A nanobody against a nuclear transport factor 2 family protein

The nanobody covers a surface built from one helix, several strands and the adjoining loops of a nuclear transport factor 2 family protein from Planctomycetota. The helix presents both positive and negative side chains, while the strands offer hydrophobic patches and a cluster of charges.

The target sequence is MSTVTRRRWSLAAILCLGLLAAVSARGQSAADDAREQEVRDLIDRYFRTWSAQDIDRYGQCFAPQAVVQLVDAKGGLTTMPLGPFLRSQQEAQRRATAPMTETPESIAIRFDAKLAHALVYWKLVDGPRTEYGYDHFTFVRQDGKWRIAHLVFYAVSEAKPG

The starting nanobody is QVQLAESGGGLVQPGGSLRLSCSASGGTSSILIMGWYRQAPGKQRELVASIEFLPTERTNYADSVKGRFTISRDNVEKRVYLEMNNLKPEDTAVYYCNAFAIDGDYWGQGTQVTVSS

In silico complex, binder last:
């Protein structure tokens, strides 16, 4: 086996390789924590911008190619591209006569080789009414940023008018 | 294509009541929000009440009608109702049903409500 320039397998070289491996392992762990925090920050921004009625910044949480699906009480699906979805949210907020605040009550995030997924249980306060529901997110990384590629959501309770 | 048909307008005395109905047909599964707007002569069309169809039945009312008007829906028959109580002369207008759907807004032709002695 060629030395080096093989000099490379002396005890000093072995120690340097060990130190580099340890640094690399810590770097990978920090990168995993950072990507999870990036996804949590995106989810928080999604709820914060919606509650602030900032549909433009809310829309920036999504990939332009995103698809949104709503599930009704009978399990039927309504499917929209991002544009129509954002217009519907803007219209609902334009029609609102009291502040609406939607907050994540619990967040479960999972990663695989390429994507992130989140299940979020949310609470909506709309005047005297409180509603709850679930958002199911699939995230993709585009241009160095996580973005929502798919959202499926539904409500589990409705506040009934007085 | 969604088509909307209103009914229930008419002439009523102050303090009276009317019930407007709107039936939707066509691609009604694409409807996300329905509501009622009104337009008095010389004024801009204004939202009176709206009801979301998905994911929840969230309702909204103009301040001028809160406590007097109630919007409701029949999802099976794809109808929306506006119960109008304690009507005032200021409620006189043409009332339009509106459906906000995935592919755009749809409007009915309007029904006249006149509140007068």
């Amino acid at each position: 086996m060629s030395t080096v320039t093989r000099r490379r397998w002396s005890l000093a070289a072995i120690l340097c390789l060990g130190l580099l491996a340890a640094v690399s392992a810590r770097g990978q762990s920090a990168a995993d924590d950072a990507r999870e925090q990036e996804v949590r920050d995106l989810i928080d921004r999604y709820f914060r911008t919606w509650s602030a009625q900032d549909i433009d910044r809310y829309g920036q949480c999504f990939a332009p190619q995103a698809v949104v699906q709503l599930v009704d009480a009978k399990g039927g699906l309504t499917t929209m591209p991002l544009g129509p979805f954002l217009r519907s949210q803007q219209e609902a907020q334009r029609r609102a006569t009291a502040p609406m605040t939607e907050t994540p009550e619990s967040i479960a995030i999972r990663f695989d080789a390429k994507l992130a997924h989140a299940l979020v249980y949310w609470k909506l306060v709309d005047g005297p009414r409180t509603e709850y529901g679930y958002d199911h997110f699939t995230f993709v990384r585009q241009d160095g940023k996580w973005r929502i590629a798919h959202l499926v959501f539904y409500a589990v309770s409705e506040a009934k008018p007085g | 294509q969604v088509q909307l048909a209103e009914s229930g307008g008419g002439l009523v005395q102050p303090g009276g009541s009317l019930r407007l109905s709107c039936s939707a047909s066509g691609g009604t599964s694409s409807i996300l929000i329905m509501g009622w707007y009104r337009q008095a002569p010389g004024k801009q069309r204004e939202l009176v009440a709206s009801i979301e169809f998905l994911p929840t039945e969230r309702t909204n009312y103009a301040d001028s009608v809160k406590g007097r008007f109630t919007i409701s829906r029949d999802n099976v028959e794809k109808r929306v109702y506006l119960e109008m109580n304690n009507l005032k002369p200021e409620d006189t207008a043409v009332y339009y049903c509106n459906a906000f759907a995935i592919d755009g807004d749809y409007w009915g032709q309007g029904t006249q409500v006149t509140v007068s002695s």

All structures and binding changes here are computational predictions, not measurements. Numbering runs sequentially along each chain rather than following an antibody scheme. Substituted residues always belong to the nanobody, and the partners they touch to the target.

The first design puts Thr56→Arg/Arg58→Val into CDR2, where Thr56 hydrogen-bonds to the target's Glu131 and Arg58 lies against Met100, Asp126 and Arg129. It is predicted to bind worse, so the starting nanobody remains the template, the best design so far. No reliable pose emerges to explain why.

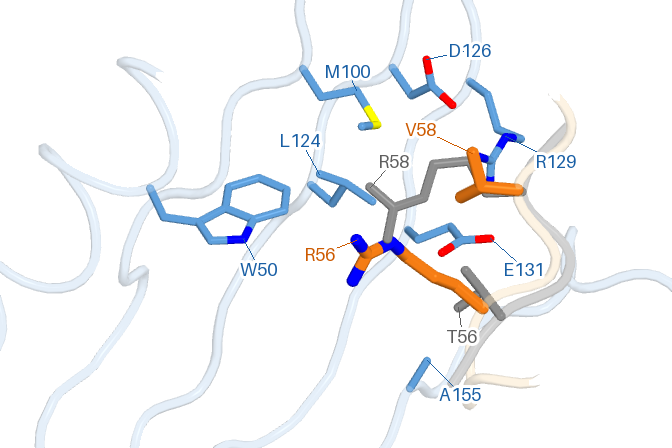
Thr56→Arg/Arg58→Val, with old side chains gray, new ones orange, and target residues including Met100, Asp126 and Glu131 blue. Throughout, dashed lines are the polar contacts of just the one model drawn; only those that persist from model to model count as bonds in the text.

Ile33→Tyr/Arg58→Leu replaces the same arginine along with a CDR1 residue resting on the helix at Glu91, Ala92 and Arg95. The modelled interface deteriorates. The new contacts are uncertain, though tyrosine may crowd the helix and leucine lacks arginine's reach and charge.

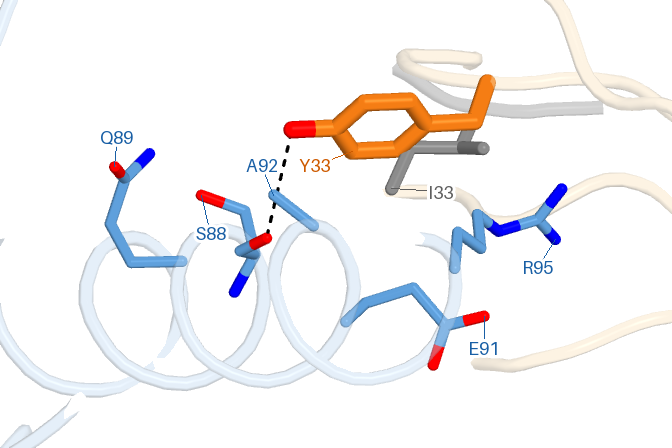
Ile33→Tyr beside target Glu91, Ala92 and Arg95.

In Ile33→Val/Phe100→His, both positions face the helix, with Phe100 of CDR3 covering Arg87, Ser88 and Glu91. This is expected to be a much weaker binder. It cannot be placed with confidence, but both substitutions reduce hydrophobic surface, which may matter here.

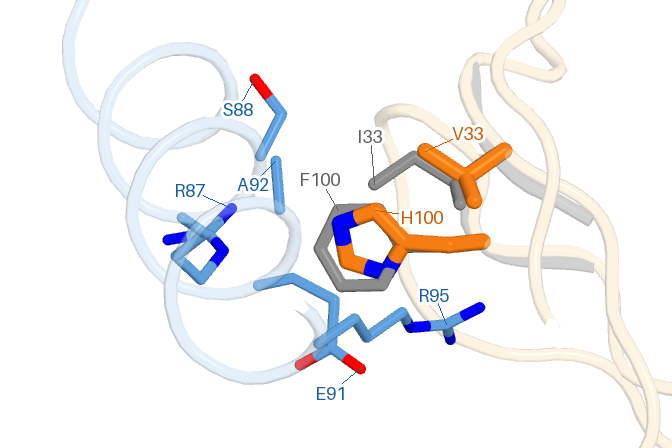
Ile33→Val/Phe100→His, laid onto the template's pose, near target Arg87, Glu91 and Arg95.

Glu52→Ala/Phe100→Thr removes that phenyl ring and a CDR2 glutamate that only grazes Ala92. The pair is predicted to impair binding severely. Without a dependable pose, I can only suspect that threonine is too small to cover the helix.

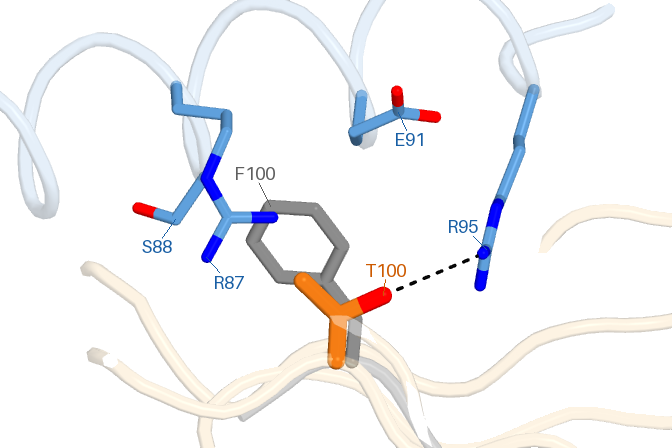
Phe100→Thr with target Arg87, Ser88 and Glu91.

Arg58→Tyr/Phe100→Ile alters the contact around Met100 together with the one around Ser88. Predicted binding is far worse. The geometry is unresolved, and the two effects cannot be separated.

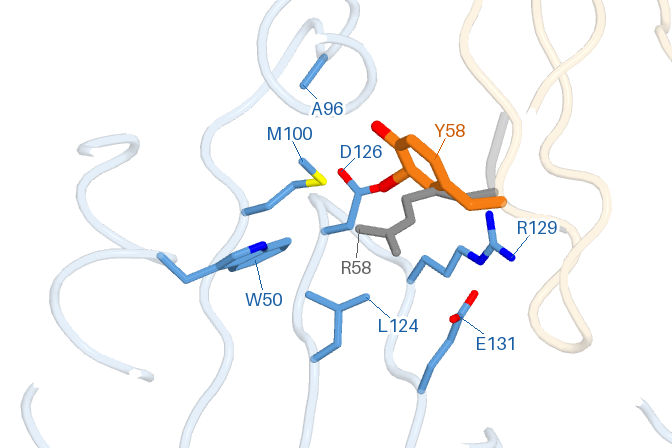
Arg58→Tyr among target Met100, Asp126, Arg129 and Glu131.

Ser50→Gly/Ile102→Leu changes a CDR2 serine that brushes Arg95 and a CDR3 isoleucine seated on Met80 and Pro84. The modelled interface deteriorates sharply, leaving no trustworthy contacts to interpret. Glycine might loosen the backbone, or leucine might fit the hydrophobic patch poorly.

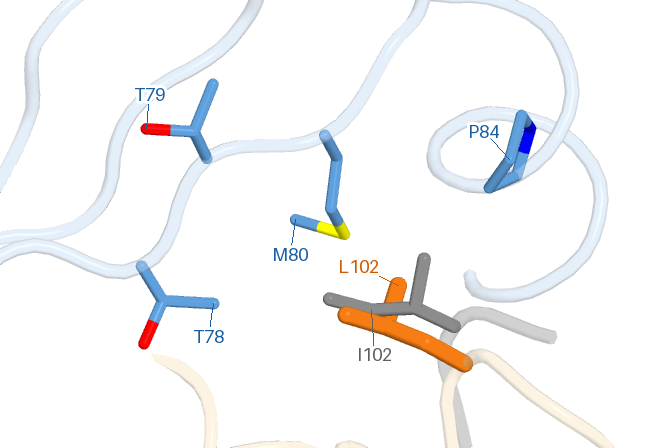
Ile102→Leu near target Met80 and Pro84.

Next comes Leu54→Ile/Asn98→Asp. Leu54 in CDR2 touches Leu70 and Asp72, and Asn98 in CDR3 hydrogen-bonds to Arg95. The pair is predicted to improve binding greatly, and this design becomes the template. Ile54 adds Val71 to its partners, Asp98 forms a salt bridge with Arg95, and the nanobody's Thr59 gains a backbone hydrogen bond to Arg129. Charge pairing and a closer fit along the strand are both plausible causes, and neither is tested alone.

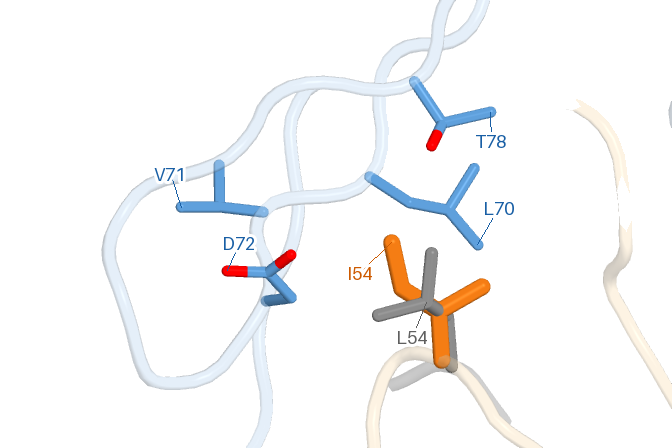
Leu54→Ile against target Leu70, Val71 and Asp72.

Ile54→Val/Phe100→Tyr shortens the side chain on that strand and adds a hydroxyl to the ring over Arg87, Ser88 and Glu91. Predicted binding is essentially unchanged, so the template stays. Val54 retains only Leu70 and Tyr100 loses Arg87, while the nanobody's Asp105 gains a salt bridge to Arg95 that may offset those losses.

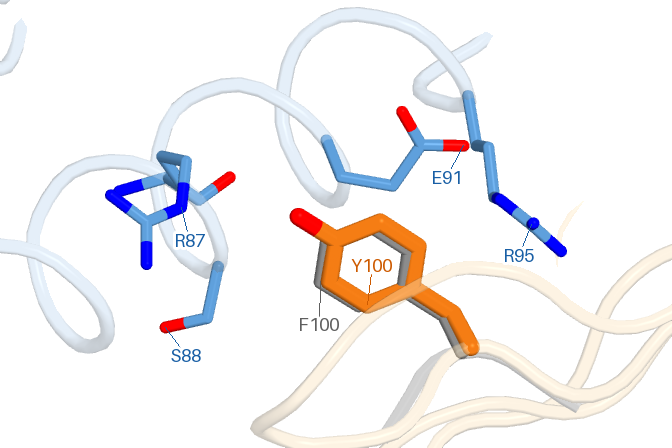
Phe100→Tyr beside target Arg87, Ser88, Glu91 and Arg95.

Glu52→Tyr/Ile102→Asn enlarges the residue skimming Ala92 and makes the one on Met80 and Pro84 polar. A much weaker binder is expected. Tyr52 meets Ala92 and hydrogen-bonds to its backbone, but Asn102 loses Pro84, and the nanobody's Thr59 loses its bond to Arg129. The added contacts apparently cannot make up for what is lost.

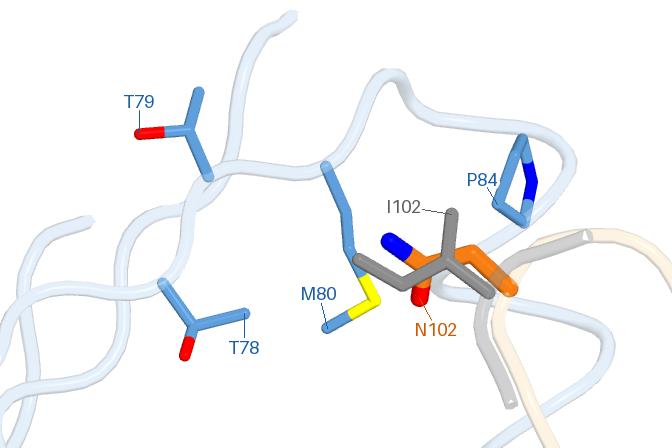
Ile102→Asn with target Met80 and Pro84.

Thr56→Asn/Asp105→Glu changes a threonine that now sits against Ala155 and a CDR3 aspartate close to the like-charged Glu91. The modelled interface improves, and both substitutions join the template. Asn56 keeps the Ala155 contact, while Glu105, though still near Glu91, makes a salt bridge with Arg95. Its extra methylene probably helps it reach the arginine, although Asn56 may also contribute.

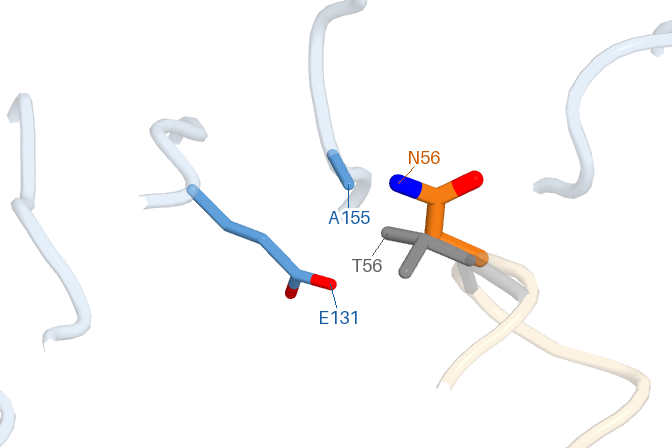
Thr56→Asn near target Glu131 and Ala155.

Pro55→Ala/Ile102→Leu is made on this new template, where Pro55 of CDR2 nestles against Phe153, Tyr154 and Ala155, and Ile102 supplements its packing with a backbone hydrogen bond to Arg87. The design is predicted to bind far worse. Ala55 hardly reaches the target, Leu102 keeps only Met80, and the nanobody's Ile54 and Arg58 also lose contacts. Both loops seem to sit less snugly.

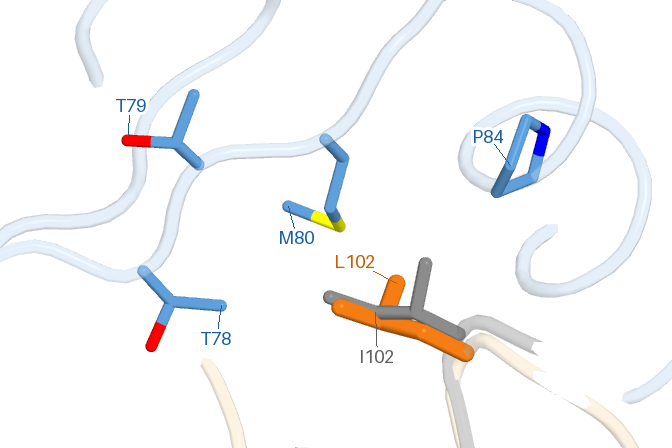
Ile102→Leu beside target Thr78, Met80 and Pro84.

Arg58→Asn/Glu105→Asn neutralizes two charges. In the template, Arg58 lies on Met100 and forms salt bridges with Asp126 and Glu131, while Glu105 pairs with Arg95. This is predicted to impair binding heavily. Both asparagines make only glancing contact, and the nanobody's Thr59 loses its bonds to Arg129. The missing salt bridges are the likely cause.

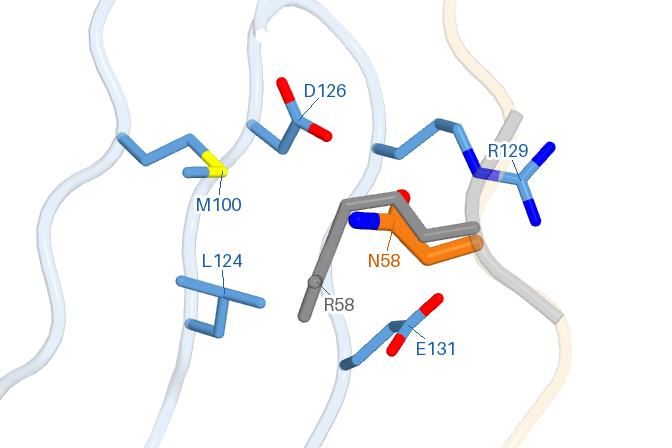
Arg58→Asn among target Met100, Asp126 and Glu131.

Phe53→Tyr/Ile102→Leu involves a CDR2 residue with no consistent target contact and the isoleucine on Met80, Pro84 and Arg87. The modelled interface deteriorates badly. Tyr53 finds no steady partner, Leu102 holds only Met80, and the nanobody's Arg58 loses its bridge to Asp126. Suspicion falls on the leucine, though Tyr53 could act indirectly.

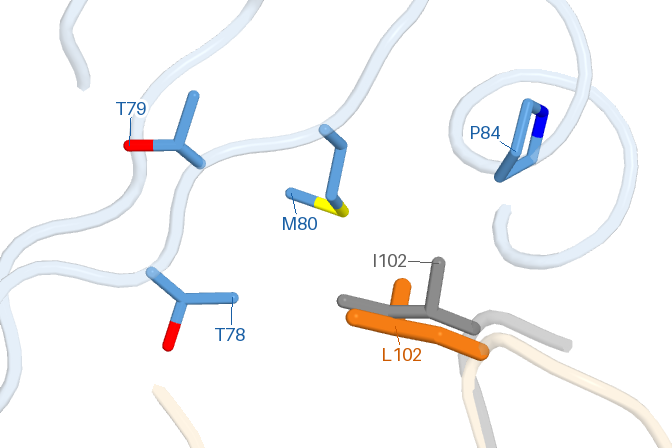
Ile102→Leu with target Thr79, Met80 and Pro84.

Ser30→Gly/Ile102→Leu couples the same CDR3 substitution with one at a CDR1 serine that has no stable partner. The result is expected to be a far weaker binder. Gly30 stays unengaged, and Leu102 touches both Met80 and Pro84 but lacks the backbone bond to Arg87. Leucine has now fared poorly with every companion, suggesting that isoleucine's β-branched shape matters beyond its hydrophobicity.

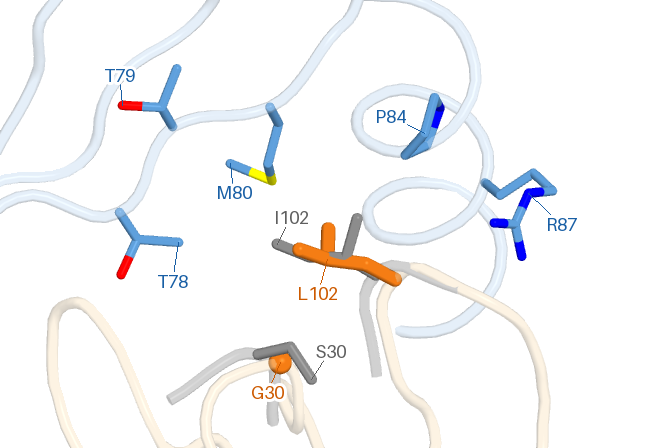
Ser30→Gly/Ile102→Leu with target Met80, Pro84 and Arg87.

Leu32→Arg/Pro55→Leu replaces a CDR1 leucine on Met80 and the proline against Phe153, Tyr154 and Ala155. It is predicted to bind much worse. Arg32 touches Met80 and Ser88, while Leu55 contacts Leu70 and Phe153 but gives up Tyr154 and Ala155. The nanobody's Ile54 and Arg58 lose the same contacts as with Ala55, so proline's rigid ring may organize CDR2.

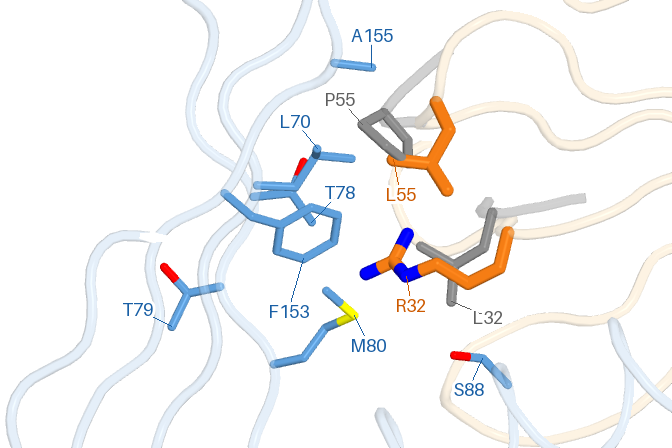
Leu32→Arg/Pro55→Leu near target Leu70, Met80, Ser88 and Phe153.

Thr59→Tyr/Phe100→Met changes the CDR2 threonine whose backbone and side chain bond to Arg129, along with the ring on Arg87, Ser88 and Glu91. The modelled interface deteriorates greatly. Tyr59 scarcely meets Arg129 and Met100 retains only Glu91. Lost hydrogen bonds and thinner coverage of the helix could both be responsible.

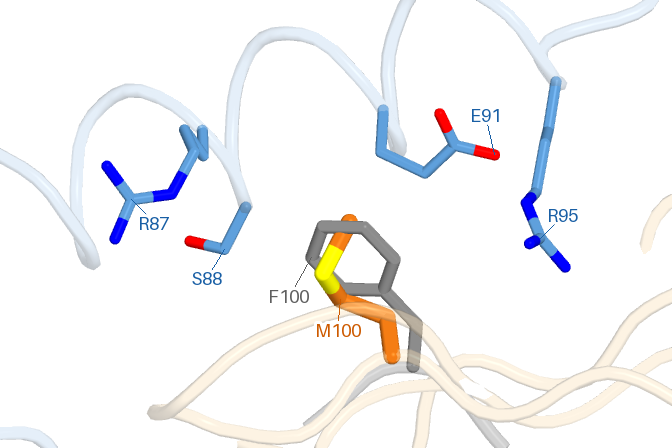
Phe100→Met beside target Arg87, Ser88 and Glu91.

The best design overall carries Leu54→Ile/Thr56→Asn/Asn98→Asp/Asp105→Glu and is predicted to bind far better than the start, with a confidently modelled interface.

Its sequence is QVQLAESGGGLVQPGGSLRLSCSASGGTSSILIMGWYRQAPGKQRELVASIEFIPNERTNYADSVKGRFTISRDNVEKRVYLEMNNLKPEDTAVYYCDAFAIDGEYWGQGTQVTVSS

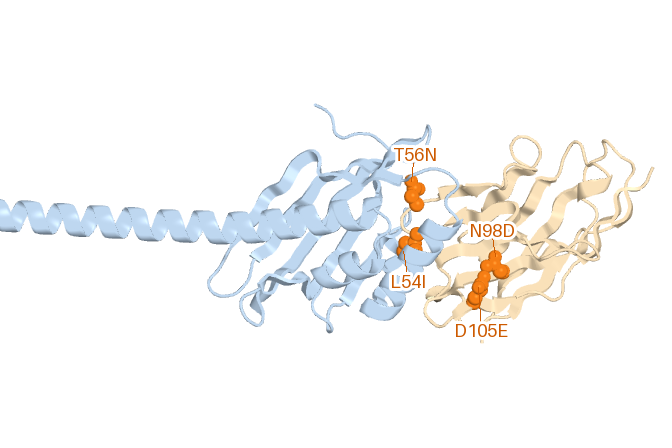
The final complex, with the target pale blue, the nanobody pale orange and the substituted side chains as orange spheres.

Because the substitutions come in pairs, the preference at each position is an inference. Along the target's helix, the predictions favor acidic nanobody residues at 98 and 105 to pair with Arg95, with the nanobody's Ile33, Leu47 and Asn60 packed around that arginine. They also favor a six-membered aromatic ring at 100, where tyrosine appears tolerated, and isoleucine at 102 on the target's Met80 and Pro84.

Across the strands, they favor a CDR2 with isoleucine at 54, proline at 55, a modest polar residue at 56, arginine at 58 to bridge the target's Asp126 and Glu131, and threonine at 59 to bond with its Arg129. They argue against neutralizing position 58, replacing the proline, putting histidine or a nonaromatic residue at 100, and exchanging the isoleucine at 102, even for leucine.